# Substitutions in a nanobody modelled against a Desulfomicrobium monooxygenase

The nanobody covered a largely helical surface of the antibiotic biosynthesis monooxygenase from Desulfomicrobium, where acidic side chains lay beside exposed hydrophobic ones. All structures and binding effects described here were computed rather than measured.

Target sequence: MIISLIKIYPATGHAADIIDVFQSVKVLLASVPDCLHATVSIEGDENGAIFYLEKWRSREALDDHLRSSTYMMVLEALEFSCKNPEVSFFDGVEVGGLDVVEIARSVTASFS

Starting nanobody: EVQLVESGGGLVQAGGSLRLSCVASGITIGRHTMAWYRQPPGNERDWVATIALSSGFYADSVKGRFTVSRDNAKNTLYLQMNSLEPEDTATYYCWDFRNKIWGQGTLVTVSS

This is the structural model for those sequences.
């Protein structure tokens, strides 16, 4: 599974414009089966950064997306960052859900 | 009240051209991410083109033939359609991602 994470520092007055672009990308990706998830969010502080996350089934599926007309919209949004945007790709596996937390919190009982 | 009104549809021969207009009232469209969709007879709405920030983005089926643009002085979104094919026959709708509102549509019929 590949995770794409983008952090944008929106130029003054452009936060809503950038969110709209990512919402339009998300709509187009809803019909792409190898895109497992796409979401846009805002940091909670006053001048919060915008985060855009995608989950892809495979590296090949991600690479096809990176070459697509749809991804050109993502690239356009990056140009409206007032600092260099941060773009990261991760290859990994999900290690669990809430059970990971539950196991960690019970380890003390095992050692007592 | 916020309205989007499409016009410029009609009957045209294959190989011909049309320009569609989407006039906004009650809002200033400015830098809004906006799109053209089309609904062929008996089918679902399909994405055609998006204007975002300063750039246009296109579905593969229309790339090179259609151009999306806007004139902020007239508060109007345009779709220039060239080299029209019978498969372009549809009702064309404009959409504003900021206000989440559709126009009523304009019918384009391309005869062979």
């Amino acid at each position: 599974m590949i995770i794409s994470l983008i952090k944008i520092y929106p130029a003054t007055g452009h936060a809503a414009d950038i969110i709209d672009v990512f919402q339009s990308v998300k709509v187009l990706l809803a019909s792409v089966p190898d895109c497992l998830h796409a979401t846009v969010s805002i940091e909670g502080d006053e001048n919060g950064a915008i985060f855009y996350l995608e989950k892809w089934r495979s590296r090949e599926a991600l690479d096809d997306h990176l070459r697509s007309s749809t991804y050109m919209m993502v690239l356009e949004a990056l140009e409206f960052s007032c600092k260099n945007p941060e773009v990261s790709f991760f290859d990994g596996v999900e290690v669990g859900g809430l059970d990971v937390v539950e196991i960690a919190r019970s380890v003390t009982a095992s050692f007592s | 009240e916020v309205q989007l009104v499409e016009s410029g549809g009609g009957l045209v021969q294959a190989g011909g051209s049309l320009r569609l207009s989407c006039v906004a009232s009650g809002i200033t469209i400015g830098r809004h991410t906006m799109a053209w969709y089309r609904q062929p007879p008996g089918n679902e709405r399909d994405w055609v083109a998006t204007i975002a920030l300063s750039s246009g983005f296109y579905a593969d089926s229309v790339k090179g033939r259609f151009t999306v643009s806007r004139d902020n002085a007239k508060n109007t979104l345009y779709l220039q359609m060239n080299s029209l094919e019978p498969e372009d026959t549809a009702t064309y709708y404009c959409w504003d991602f900021r206000n989440k509102i559709w126009g009523q549509g304009t019918l384009v019929t391309v005869s062979s």

Numbering runs sequentially along each chain, and residues belong to the binder unless assigned to the target. Each mutant was compared with the parent sequence, the best design at that point.

## 1. T33S/S55A

In silico, T33S/S55A lowered affinity. In CDR1, Ser33 stayed against target Asp20 and added a backbone hydrogen bond to it. In CDR2, Ala55 lacked the hydroxyl through which serine had bonded to target Glu76. Either change could have been responsible, and neither was kept.

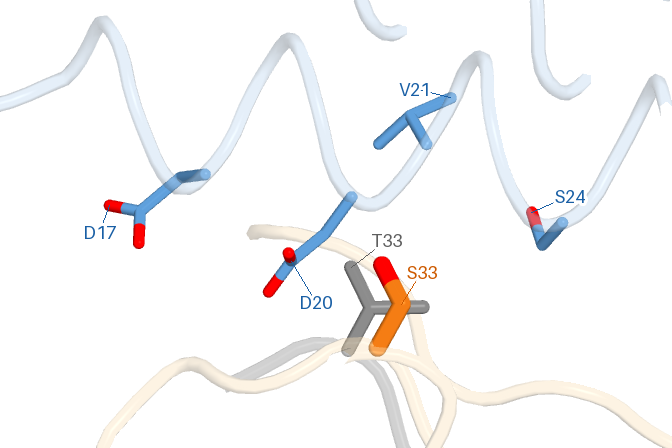
T33S near target Asp20 and Val21, with the old side chain gray, the new one orange and target residues blue. Here and below, any dashes link polar atoms that lie close in one sampled model; only those that persist from model to model count as bonds in the text.

## 2. R31P/L53I

With R31P/L53I, predicted target engagement was comparable to that of the parent sequence, which was retained. Pro31 gave up arginine's salt bridge to target Asp17 and contacts with target Gly13 and His14. Ile53 lost contact with target Glu76, but the backbones of binder Ser54 and Ser55 bonded to that glutamate, possibly compensating.

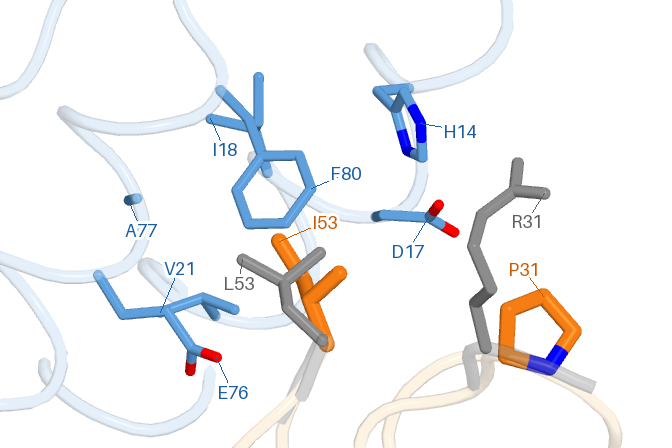
R31P/L53I near target His14, Asp17, Val21 and Phe80.

## 3. R31N/F97Y

For R31N/F97Y, the prediction was better binding. Asn31 only grazed target Asp17, whereas Tyr97 in CDR3 kept phenylalanine's contact with target Ser24 and also reached target Val27. The wider contact may have outweighed the lost salt bridge, although neither substitution was isolated. This mutant became the parent sequence.

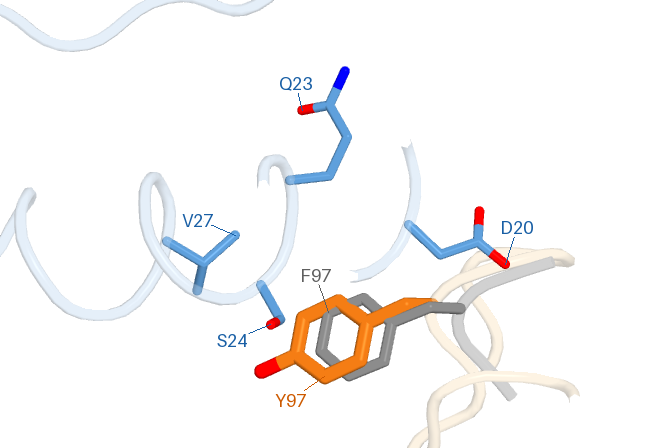
F97Y beside target Ser24 and Val27.

## 4. A52M/S54V

Modelled binding under A52M/S54V was severely impaired. Ala52 had lightly touched target Val21 and Glu76, while Ser54 had made no stable contact. The mutant could not be placed reliably, so crowding by the larger CDR2 side chains was only a possible explanation.

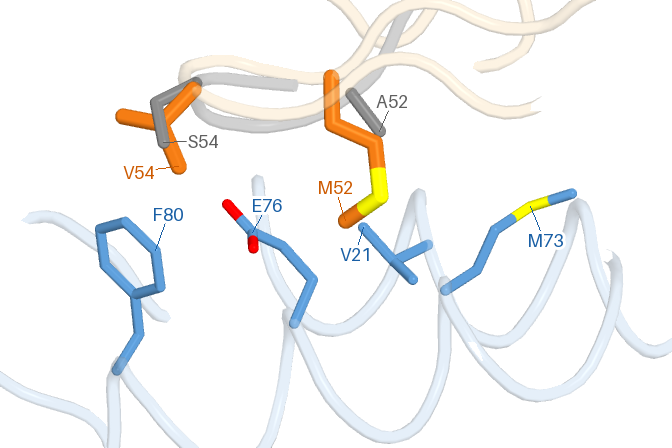
A52M/S54V laid onto the parent pose, near target Val21, Met73 and Glu76.

## 5. Y97T

The sequence containing Y97T was predicted to bind about as tightly as its parent. Threonine traded tyrosine's contacts with target Ser24 and Val27 for one with target Asp20, suggesting that an aromatic ring was dispensable here. The parent sequence kept Tyr97.

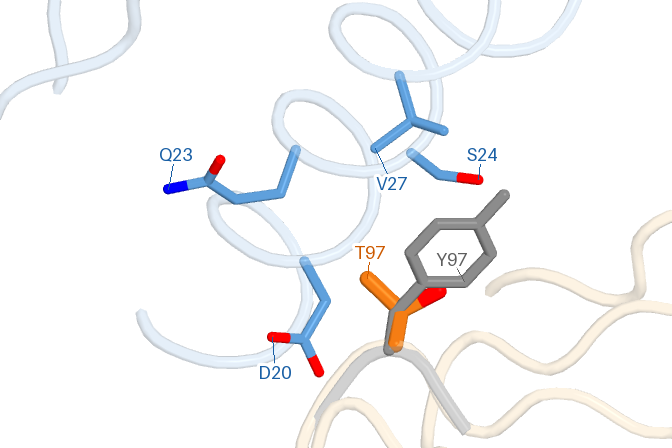
Y97T beside target Asp20, Ser24 and Val27.

## 6. T50M/S55R

Carrying T50M/S55R, the binder was greatly weakened in computed binding. Thr50 had rested against target Met73, and Ser55 had hydrogen-bonded to target Glu76. Two long side chains may have fitted poorly where short ones had sat, but no dependable complex emerged to show this.

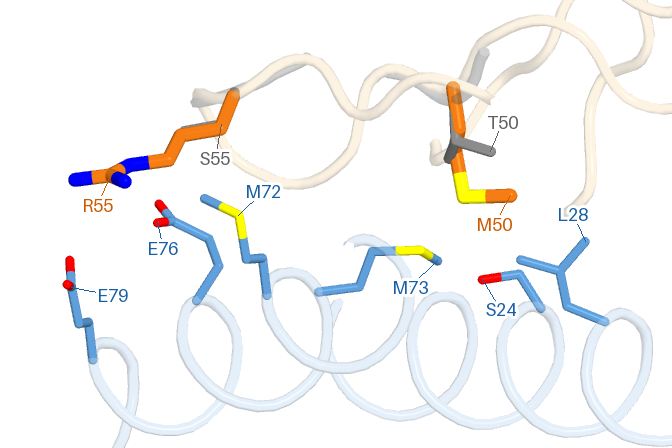
T50M/S55R near target Leu28, Met73 and Glu76.

## 7. T50M/Y58Q

In silico, T50M/Y58Q sharply lowered affinity. Met50 still touched target Met73 and added target Ser24. However, target Ser69 lost its hydrogen bonds to the binder's residue 58 backbone and framework Lys63, suggesting that this edge of the interface had loosened.

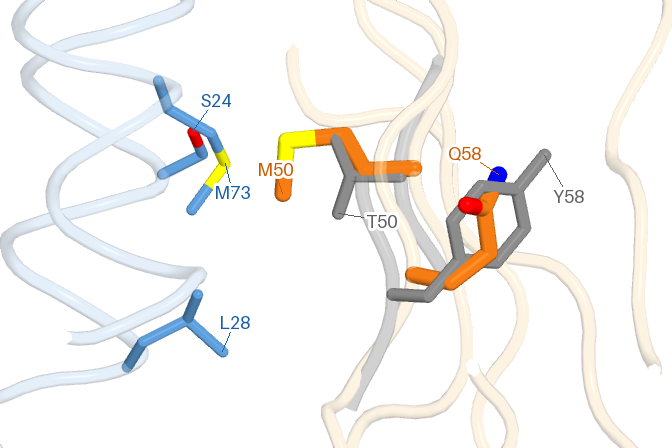
T50M/Y58Q with target Ser24, Leu28 and Met73.

## 8. H32E/F57V

The predicted effect of H32E/F57V was much reduced engagement, with no reliable binding geometry. Phe57 had lain against target Met72, Met73 and Glu76, a span probably too wide for valine. His32 had brushed target Asp20, which glutamate might repel.

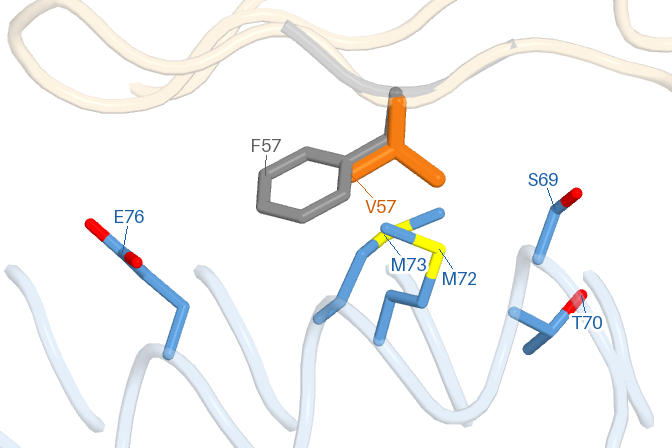
F57V laid onto the parent pose, near target Met72, Met73 and Glu76.

## 9. F57M

For F57M, the prediction was far worse binding. Methionine preserved the contacts with target Met72 and Met73 but lost target Glu76. Hydrophobicity alone therefore seemed insufficient, and the flat, rigid ring probably covered this helix better than a flexible chain.

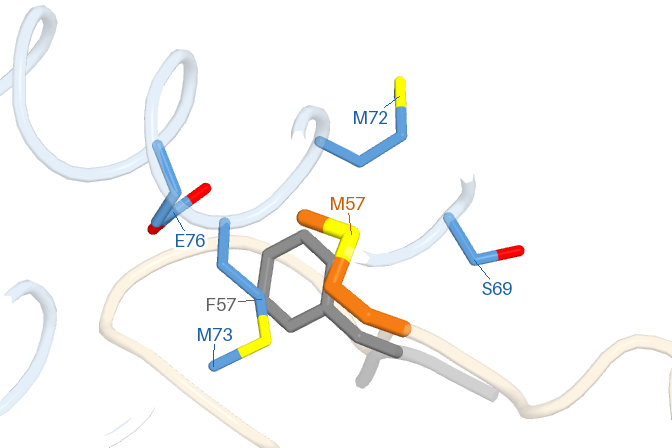
F57M beside target Met72, Met73 and Glu76.

## 10. T50I/Y97F

Modelled binding under T50I/Y97F was impaired. Ile50 touched target Leu28 as well as Met73, Phe97 retained tyrosine's partners, and the Thr33 backbone gained a bond to target Asp20. Hydrogen bonds from the Tyr58 backbone and Asp60 to target Ser69 disappeared, perhaps outweighing those gains.

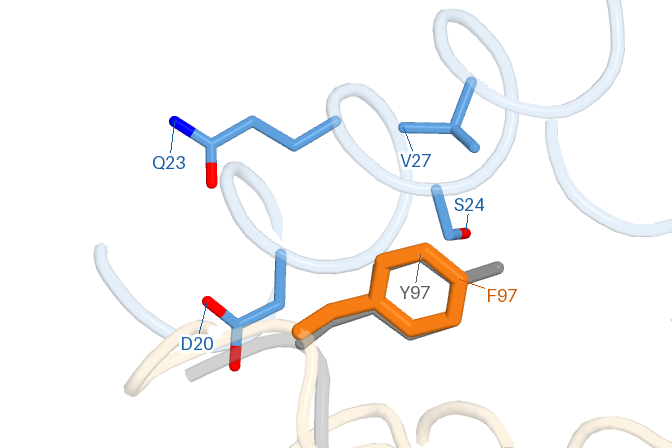
Y97F beside target Ser24 and Val27.

## 11. T33S

The sequence containing T33S alone was predicted to bind much more loosely. As in mutant 1, serine remained against target Asp20 and gained a backbone hydrogen bond, so the contacts did not explain the loss. Threonine's methyl group may have filled space or steadied the loop.

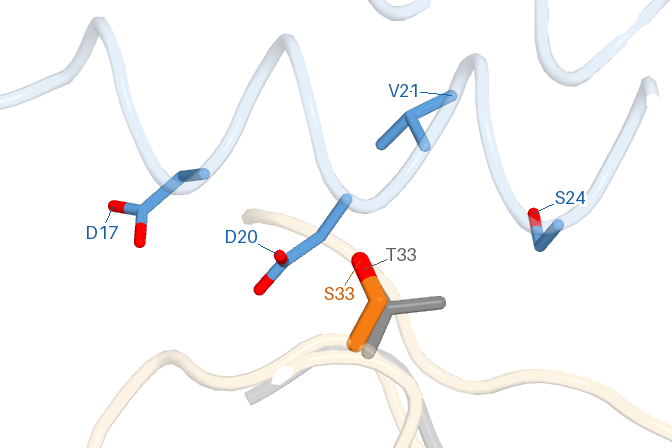
T33S among target Asp17, Asp20, Val21 and Ser24.

## 12. T33N/Y58S

Carrying T33N/Y58S, the binder fared far worse in computed binding. Asn33 bonded to the backbone of target Asp20 and reached target Val21, while Ser58 preserved the backbone bond to target Ser69. Elsewhere, Lys63 lost its bond to target Ser69 and Arg98 its packing against target Asp20, so local gains apparently came at a wider cost.

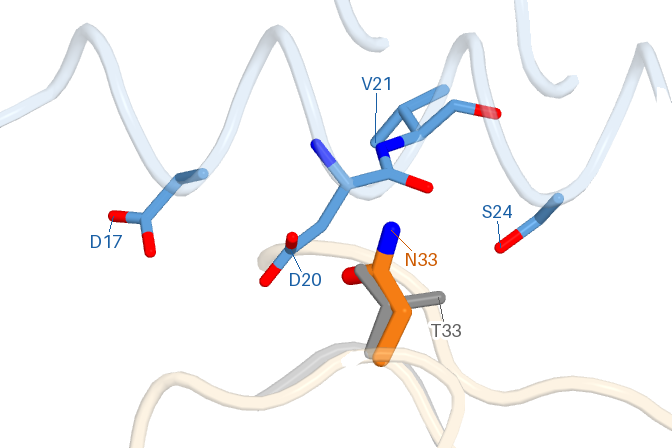
T33N beside target Asp20 and Val21.

## 13. N31R/S54G

In silico, N31R/S54G raised affinity, and both substitutions were carried forward. Arg31 recovered its salt bridge to target Asp17, contact with target His14 and hydrogen bond to the target Gly13 backbone. Position 54 made no persistent contact before or after, though glycine may have eased the CDR2 turn. Their contributions were not separated.

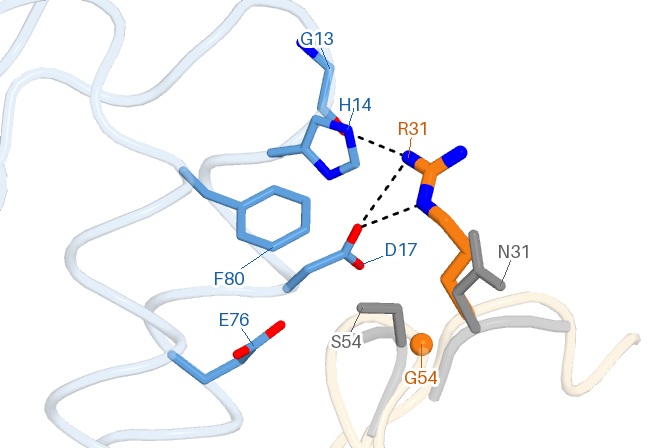
N31R/S54G near target Gly13, His14, Asp17 and Glu76.

## 14. Y58Q/R98K

With Y58Q/R98K, predicted engagement fell steeply. Arg98 had formed salt bridges with target Asp17 and Asp20, whereas lysine, lacking the broad guanidinium group, scarcely reached the latter. Gln58 again lost the backbone bond to target Ser69, and framework Trp47 also lost contact with that serine.

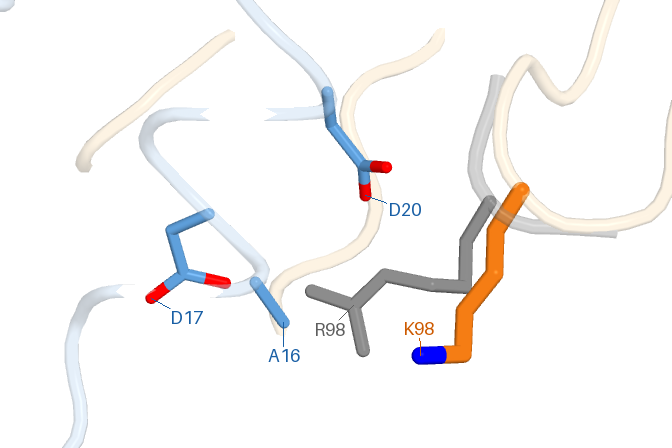
R98K beside target Ala16, Asp17 and Asp20.

## 15. Y97E

For Y97E, the prediction was better binding, and this mutant became the parent sequence. Glutamate kept target Ser24 and exchanged target Val27 for target Asp20 and Gln23, while Trp47 lost target Met73. The polar neighbours may have suited it, although the contacts did not explain why an acid was favored beside an aspartate.

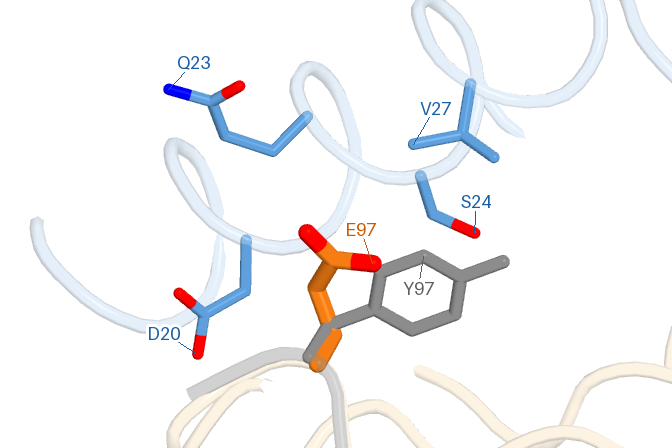
Y97E beside target Asp20, Gln23, Ser24 and Val27.

## 16. R31Y/E97L

Modelled binding under R31Y/E97L was strongly impaired. Tyr31 retained only target His14, forfeiting the salt bridge and hydrogen bond. Leu97 touched the same polar residues as glutamate but offered no polar group, and Arg98 packed less closely against target Asp20. Either substitution could have weakened the polar fit.

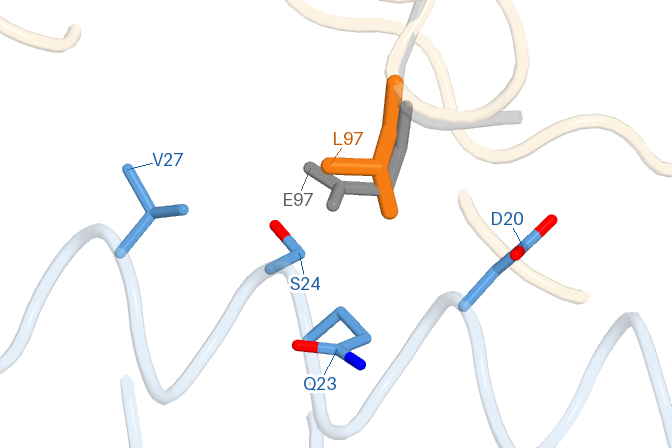
E97L beside target Asp20, Gln23 and Ser24.

## 17. T33R

The sequence containing T33R was predicted to bind far more weakly and had no trustworthy orientation. Although Thr33 had lain against acidic target Asp20, a positive charge brought no benefit, probably because arginine was too large for the site.

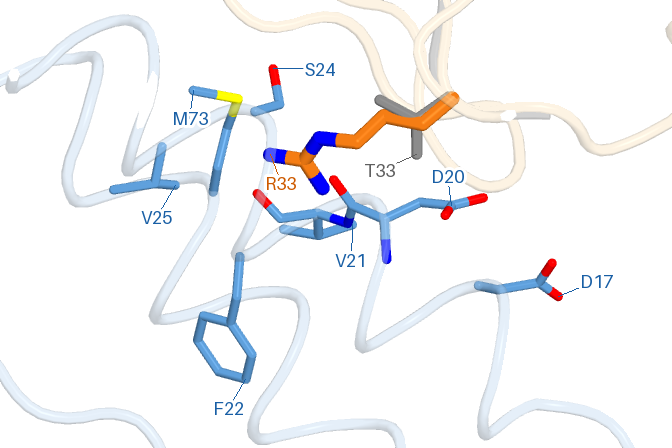
T33R laid onto the parent pose, near target Asp20, Val21 and Ser24.

## 18. L53K/S55N

Carrying L53K/S55N, the binder was much poorer in computed binding and could not be positioned with confidence. Leu53 had nestled against target Val21, Ala77 and Phe80, flanked by target Asp17 and Glu76. Lysine may have placed a charge in this hydrophobic patch, and Asn55 may have disrupted serine's bond to target Glu76.

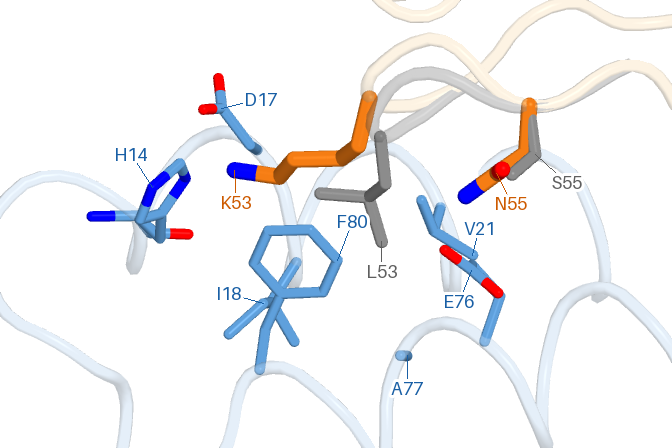
L53K/S55N laid onto the parent pose, near target Val21, Glu76 and Phe80.

## The resulting design and the target's preferences

The best design was mutant 15, which differed from the start by S54G/F97E, Arg31 having been restored. Its predicted binding was far better than that of the starting nanobody, and its interface was modelled with confidence.

Final sequence: EVQLVESGGGLVQAGGSLRLSCVASGITIGRHTMAWYRQPPGNERDWVATIALGSGFYADSVKGRFTVSRDNAKNTLYLQMNSLEPEDTATYYCWDERNKIWGQGTLVTVSS

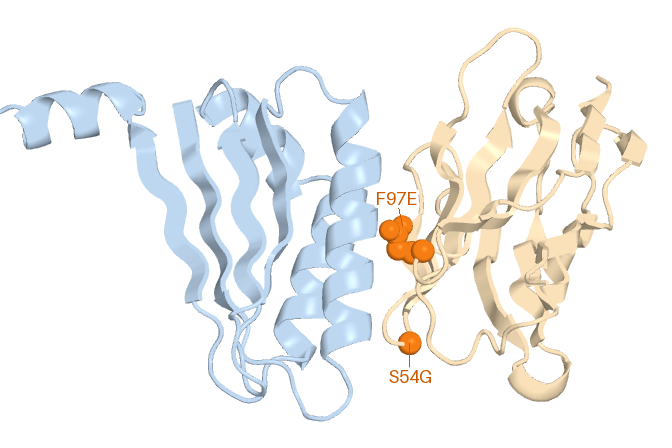
The final complex, with the target pale blue, the binder pale orange and side chains differing from the start as orange spheres.

The predictions favored arginines facing the target's acidic patch, with Arg98 bridging target Asp17 and Asp20, and the more replaceable Arg31 engaging target Asp17. Nearby, they favored threonine at binder position 33 and glutamate over tyrosine at 97.

On the hydrophobic surface, they favored Leu53 against target Val21 and Phe80, an aromatic Phe57 over target Met72 and Met73, and a compact Thr50, with framework Tyr37 and Trp47 covering target Leu28. The preferred design also had small residues at 52 and 54, and hydrogen bonds from Ser55 to target Glu76 and from the Tyr58 backbone and Asp60 to target Ser69.

The clearest changes to avoid were shrinking or enlarging Thr33 and removing the Phe57 ring. Paired substitutions also argued against adding bulk to the small CDR2 residues, placing a charge at 53 or loosening the bonds to target Ser69, even when new contacts formed elsewhere.